Engineer: The target is Flagella cluster protein: MATLDIDPRFDVHEYRSSLKLLRQDDASMTLSNREELACPACDRQFDRLFVSEEPEVTFASAPSGPICIARTDEQVLVLTHESPA

The starting nanobody, numbered sequentially, is: QVQLAETGGGLVQPGGARTLSCAASESNSPIVAMGWYRQAPGKPRELVAEIWIGGRAKYGDSLKGRFTISRDNAANTVNLQMNNLAPEDTALYYCNAFVWDDDDNYDYWGQGTQVTVSS

Predicted complex (target, then binder):
Amino acid sequence: MATLDIDPRFDVHEYRSSLKLLRQDDASMTLSNREELACPACDRQFDRLFVSEEPEVTFASAPSGPICIARTDEQVLVLTHESPA
Amino acid sequence: QVQLAETGGGLVQPGGARTLSCAASESNSPIVAMGWYRQAPGKPRELVAEIWIGGRAKYGDSLKGRFTISRDNAANTVNLQMNNLAPEDTALYYCNAFVWDDDDNYDYWGQGTQVTVSS
């Protein structure tokens, strides 16, 4: 089980066949984990990855399941996990 | 199925410049990434540049900032501006398009356009 590599930065080009693009704008992307990639923060499989190059990130609502946050010098990453039923 | 048409190859003198262009046919699913790969005689194919639909670009390690990729999403066209060309840039340059279609992903390739750098 491979862990998403974010050191020194997350590079979407290395994950194009593993992460499906769901949404994007100039400074952010939302991607779906289509393989069994592990979260760099908790080592469990994540569901979606949100990546932002902006210094502040806000959300109108929280996901229903656990979330992990990671950051690099230039990126904030939010990884969601499935909720237990 | 995506069909790719490359243009812009040819003979160029060292230090010169050239723009490669590639147009993709219509696709039912968004073309997530387009790019250029190259293959010199006796060498494996290598990444030159890739650009995502949102404008994020990656370049091959050996290019040292001499090449610039750009993309027109409305026209499904990708361009590669090549500057300060050297003999080691001589290769067959392939356009690539990458697509997610539901749960599957696909790479499509052009036939290639030759760039030859010689005095």

Analyst: All structures and effects on binding here are computed, judged from a predicted interface rather than measured.

Engineer: What does D104G do in the binder's CDR3?

Analyst: It brings a large predicted loss, with no reliable binding pose. Asp104 has no lasting target contact, so contacts don't explain this. Glycine may loosen this version of the loop.

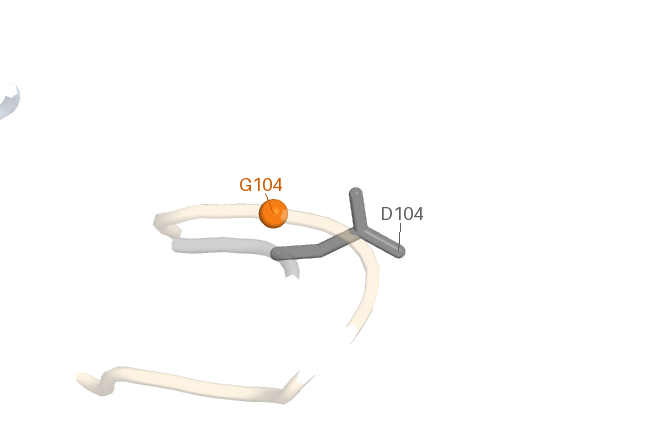
D104G, with no target residue near enough to draw; close-ups show old side chains gray, new ones orange and target residues blue. Only one of the repeated predictions is pictured each time, with dashes for its possible hydrogen bonds; the description keeps to bonds found in a majority of the models.

Engineer: What about W52N, G54R and F98Y?

Analyst: This variant is expected to be a much weaker binder and cannot be placed confidently. In CDR2, Trp52 lies against the target's Val12, His13, Arg16, Leu21 and Leu31, a surface asparagine is probably too small to cover. The mutations also alter Gly54, whose backbone bonds to target Gln24, and CDR3's Phe98, which rests on target Arg16 and Ser17.

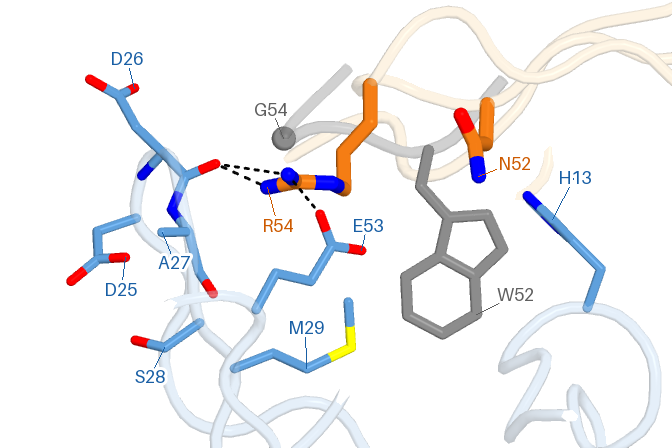
W52N and G54R, with target His13, Asp25 through Met29, and Glu53.

Engineer: And K58Y, F98E and W100H?

Analyst: The predicted loss is large, and the pose uncertain. Tyrosine cannot keep the salt bridges from CDR2's Lys58 to target Asp11 and Glu14. Meanwhile CDR3 gives up Phe98's ring and Trp100, which spans target Ser17, Leu19, Lys20 and Arg34.

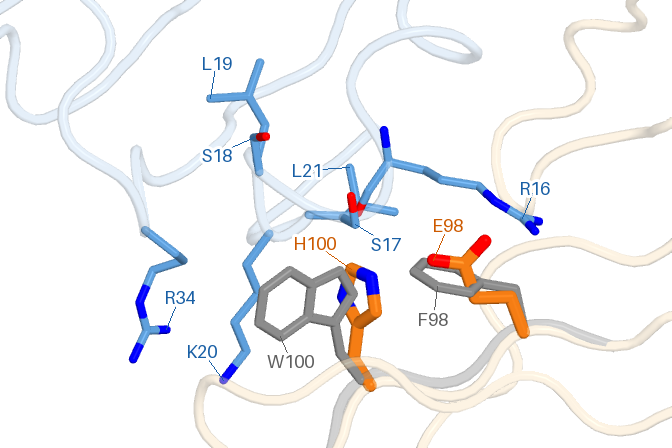
W100H and F98E, overlaid on the earlier pose, with target Arg16 through Leu21 and Arg34.

Engineer: How do F98D, W100Q and D103Y fare?

Analyst: Expect a far weaker binder, without a dependable pose. The same aromatic residues go, along with Asp103's salt bridge to target Arg34. No single mutation can be blamed.

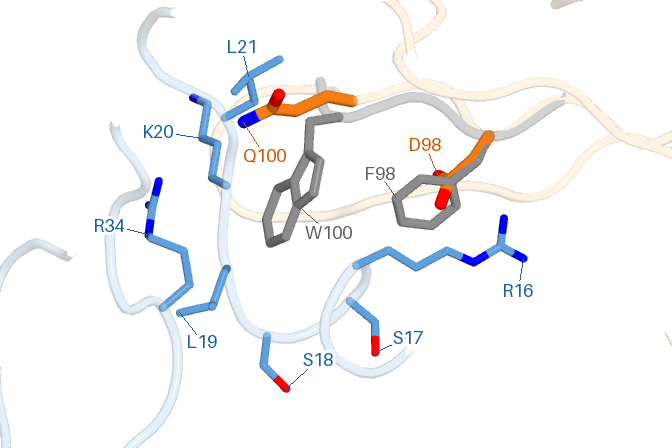
W100Q and F98D, overlaid on the earlier pose, with target Arg16 through Leu21 and Arg34.

Engineer: What happens with K58I alone?

Analyst: It gives a predicted gain and becomes the best design so far. Isoleucine gives up the salt bridges and only grazes target Asp11, Val12 and His13. Elsewhere, binder Val32 meets target Leu21, Tyr37 bonds to target Arg16, and Leu47 reaches target His13, which Trp52 releases. This resettling may account for the gain.

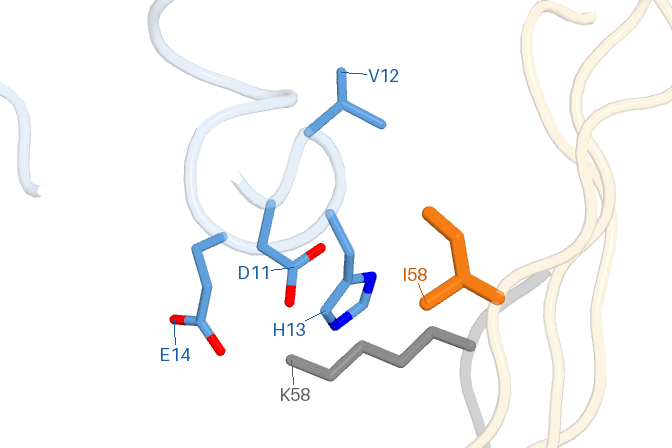
K58I, with target Asp11, Val12, His13 and Glu14.

Engineer: On that design, what about R56Y, N96S and F98L?

Analyst: A large loss is predicted. In CDR2, Tyr56 trades arginine's salt bridge to target Glu53 for a hydrogen bond and extends from target Met29 to Ala27 and Ser28. Leu98 still touches target Arg16, but Ser96 and Trp100 lose their hydrogen bonds to it. The weakened CDR3 grip may outweigh the added contacts.

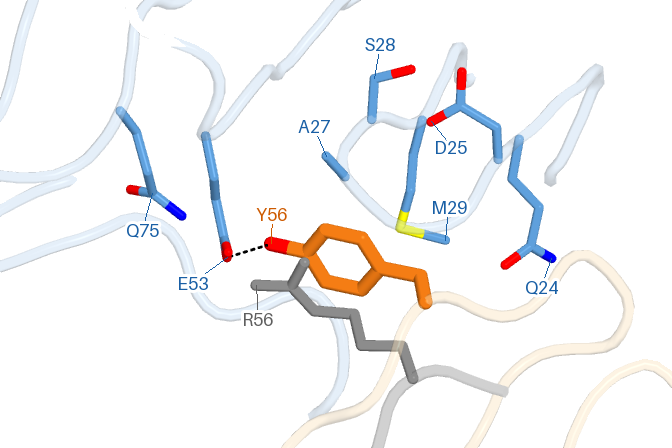
R56Y, with target Gln24, Ala27, Ser28, Met29 and Glu53.

Engineer: What about I58E, D102W and D103N?

Analyst: The variant is expected to bind much more weakly, and no clear pose emerges. Glu58 would put negative charge near the target's Asp11 and Glu14, while CDR3 loses acids near the target's Lys20 and Arg34. Either could be unfavorable.

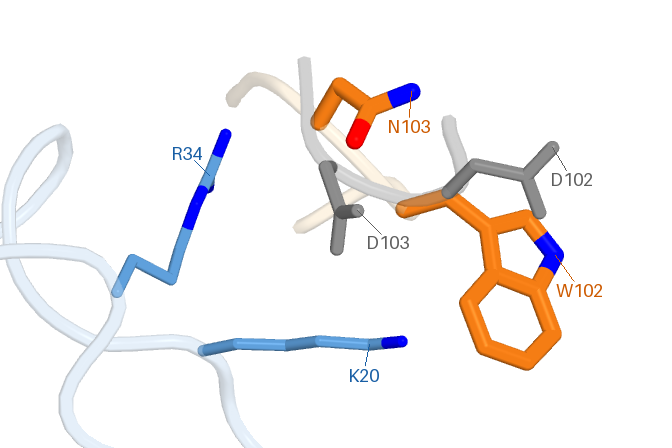
D102W and D103N, with target Lys20 and Arg34.

Engineer: And R56Y, F98Y and D107G?

Analyst: These give a steep predicted loss and an unresolved pose. The salt bridges from Arg56 to target Glu53 and from CDR3's Asp107 to target Arg16 are removed, and Phe98 gains a hydroxyl. Disturbing Arg16's partners is a plausible cause.

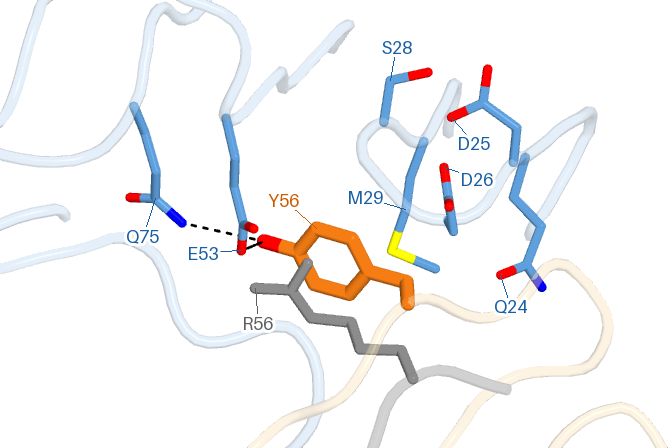
R56Y, with target Gln24, Ser28, Met29 and Glu53.

Engineer: What do E50D, I53R and G54V do in CDR2?

Analyst: The prediction is a much weaker binder with no convincing placement. Aspartate shortens Glu50's reach toward target His13 and Arg16. Arginine adds charge where Ile53 skims target Leu21 and Gln24, and valine may strain the backbone through which Gly54 bonds to Gln24.

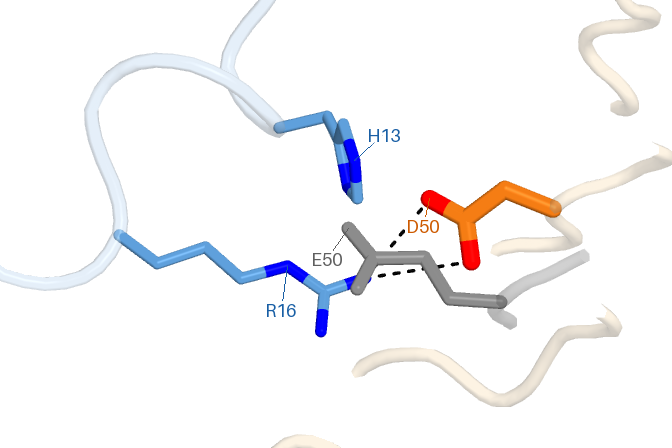
E50D, with target His13 and Arg16.

Engineer: How about G54I, F98Q and D103E?

Analyst: The predicted loss is large, with the pose in doubt. Glu103 keeps the charge that pairs with target Arg34, but a branched residue replaces Gly54 and a polar one replaces Phe98. Their effects cannot be separated.

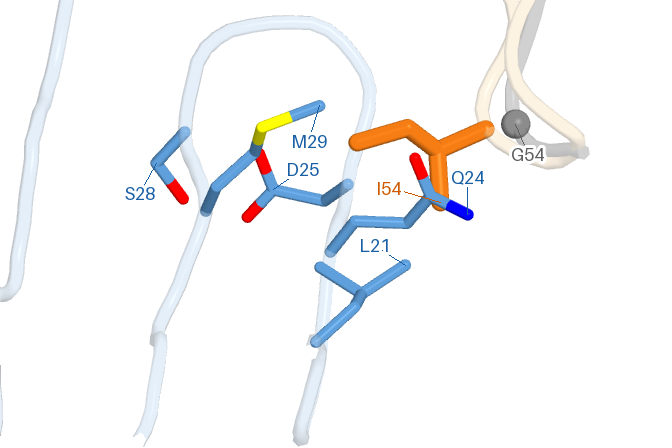
G54I, overlaid on the earlier pose, with target Leu21, Gln24 and Met29.

Engineer: What about E50L, R56S and W100Q?

Analyst: This is expected to be a stronger binder, and all three carry forward. Where Trp100 bonded to target Arg16's backbone, Gln100 also bonds to the backbones of Leu19 and Leu21. An amide, able to donate and accept hydrogen bonds, plausibly suits that strand edge. Ser56 leaves target Met29 and Glu53 for a backbone bond with His13, while Leu50 gives up the salt bridge to target Arg16. Credit belongs to the set, especially as W100Q appeared earlier in a predicted loss.

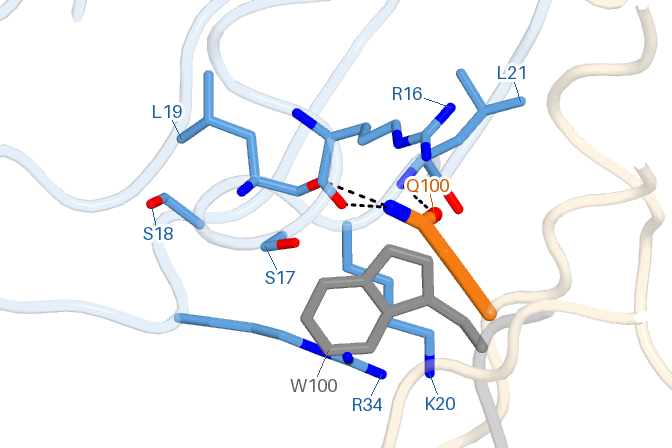
W100Q, with target Arg16 through Leu21 and Arg34.

Engineer: And F98L by itself on this design?

Analyst: It causes a large predicted loss, leaving no trustworthy pose. Phe98 lies against target Arg16, and its flat ring probably supports that arginine in a way leucine cannot. This may also contribute to the earlier losses involving position 98.

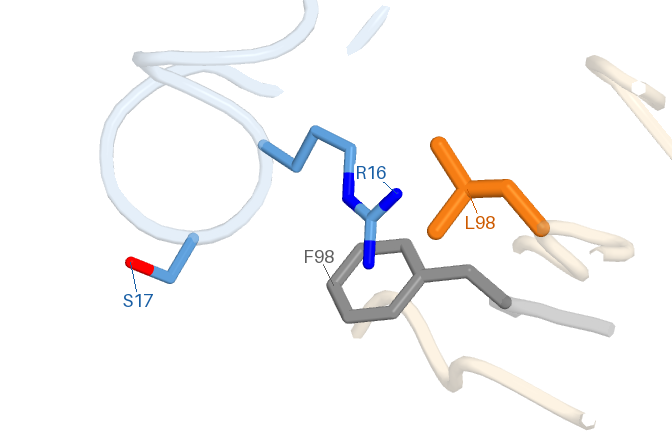
F98L, with target Arg16 and Ser17.

Engineer: What about I58K, D102N and D104G?

Analyst: Together they yield a predicted gain, making this the best design so far. Lys58 keeps isoleucine's contact with target His13 and restores the salt bridges to Asp11 and Glu14. Asn102 swaps a salt bridge with target Lys20 for a hydrogen bond, and position 104 still only brushes target Arg34. Both Lys58 and Gly104 looked unfavorable earlier, so their value seems to depend on the surrounding residues.

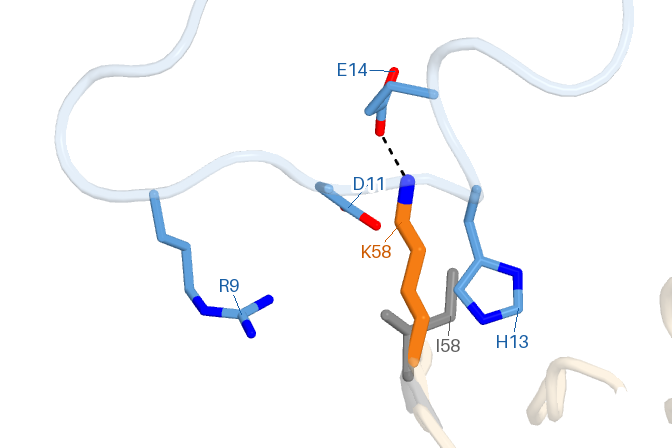
I58K, with target Arg9, Asp11, His13 and Glu14.

Engineer: How do L50E, A57T and N102D compare?

Analyst: Predicted binding is about level, so they are not kept. Glu50 and Asp102 regain salt bridges to target Arg16 and Lys20, and Thr57, like alanine, hardly meets target His13. Possibly offsetting the new bridges, Trp52 loses target Gln24 and Met29, and Lys58 loses its bridge to target Asp11.

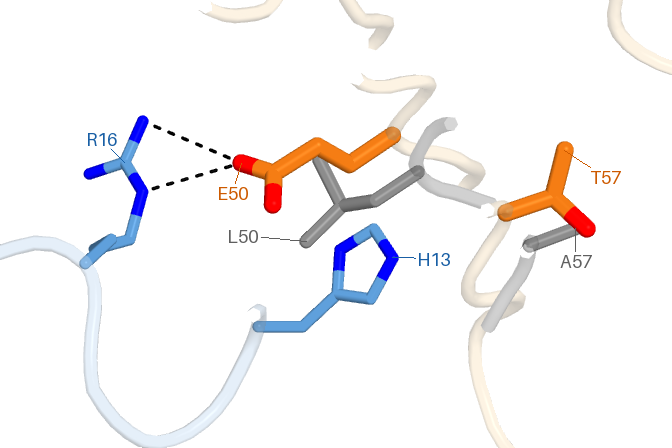
L50E and A57T, with target His13 and Arg16.

Engineer: And N102D alone?

Analyst: There is essentially no predicted change, and Asn102 stays. Its hydrogen bond to target Lys20 becomes a salt bridge, so a polar partner appears sufficient there, charged or not.

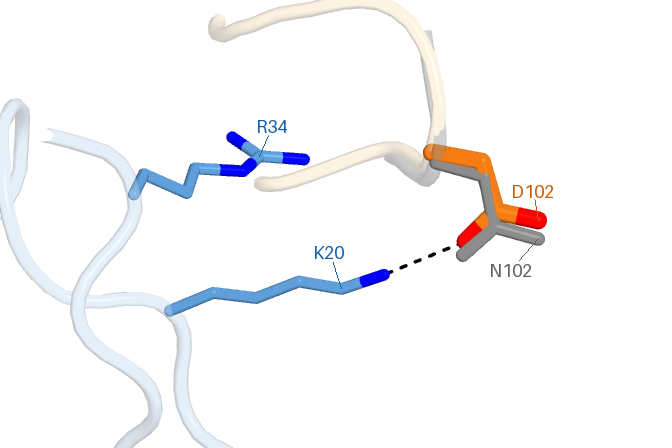
N102D, with target Lys20 and Arg34.

Engineer: What about S56F, K58Y and F98W?

Analyst: A far weaker binder is expected, with no settled pose. Phenylalanine may crowd the spot where Ser56's backbone bonds to target His13, Tyr58 lacks the charge for target Asp11 and Glu14, and tryptophan may be too large against target Arg16.

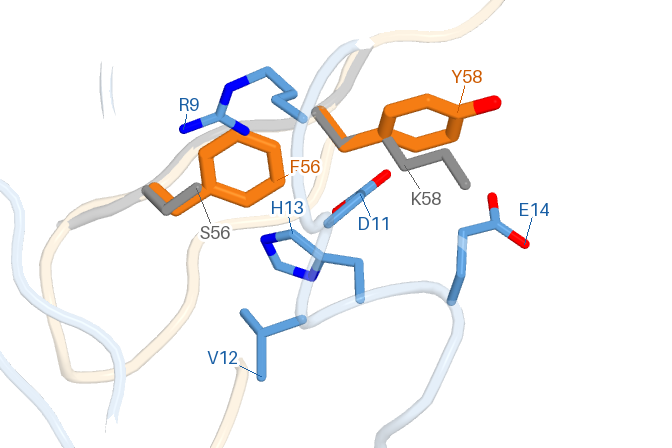
S56F and K58Y, overlaid on the earlier pose, with target Arg9 and Asp11 through Glu14.

Engineer: What does I53H do?

Analyst: It gives a predicted loss. Ile53 sits against target Gln24, whereas histidine makes only glancing contact with Gln24 and Leu21. The branched, nonpolar side chain seems to fit better.

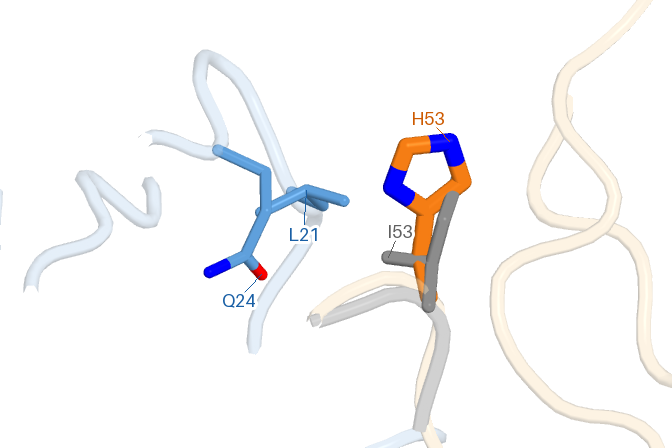
I53H, with target Leu21 and Gln24.

Engineer: And V32Y, L50E and G104E?

Analyst: The result is a large predicted loss. In CDR1, Tyr32 touches target Leu21 as valine does, and Glu50 bonds to target His13 and Arg16, but Glu104 finds no steady partner. Trp52 loses target His13 and Met29, and Lys58 its bridge to target Asp11. L50E also featured in a neutral variant, so suspicion leans toward the other mutations, though contacts don't settle it.

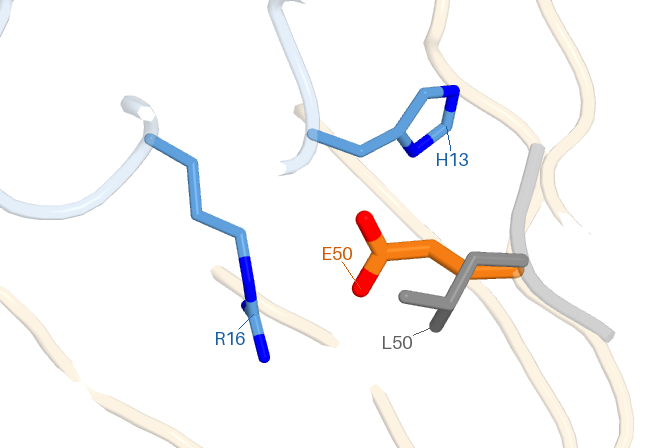
L50E, with target His13 and Arg16.

Engineer: Which design is best overall?

Analyst: The one carrying E50L, R56S, W100Q, D102N and D104G, with Lys58 restored. It has a confidently modelled interface and is expected to be a much stronger binder than the start: QVQLAETGGGLVQPGGARTLSCAASESNSPIVAMGWYRQAPGKPRELVALIWIGGSAKYGDSLKGRFTISRDNAANTVNLQMNNLAPEDTALYYCNAFVQDNDGNYDYWGQGTQVTVSS

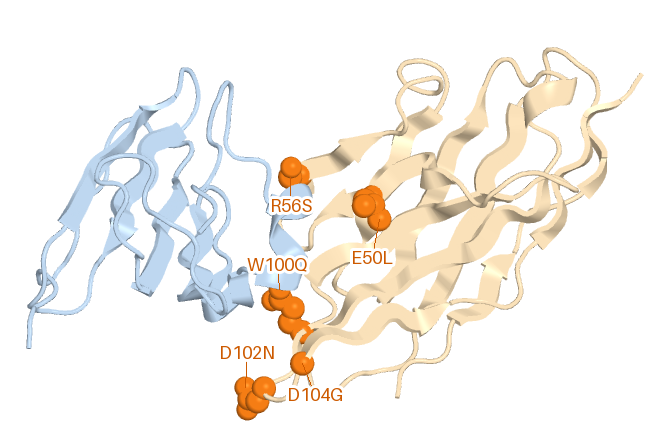
The final complex, target pale blue and binder pale orange, with side chains that differ from the start as orange spheres.

Engineer: What does this target want from a binder?

Analyst: The predictions favor aromatic cover for its helix: Phe98 on target Arg16, and Trp52 across target Val12, His13 and Arg16, extending to Leu21 and Met29. Along the target's strands, they favor the amide of Gln100 against the backbone and nonpolar Val32 and Ile53 against Leu21 and Gln24. Around these, Lys58 pairs with target Asp11 and Glu14, Asp107 with target Arg16, and asparagine or aspartate at 102 with target Lys20. Asp101's backbone and Asn105 hold target Arg34, and small Ser56 approaches target His13.

They argue against replacing Phe98 or putting histidine at 53 and, less certainly because other mutations came along, against bulk at 32, 54 or 56. Extra salt bridges alone bring no assured predicted gain, so each mutation needs judging alongside its neighbors.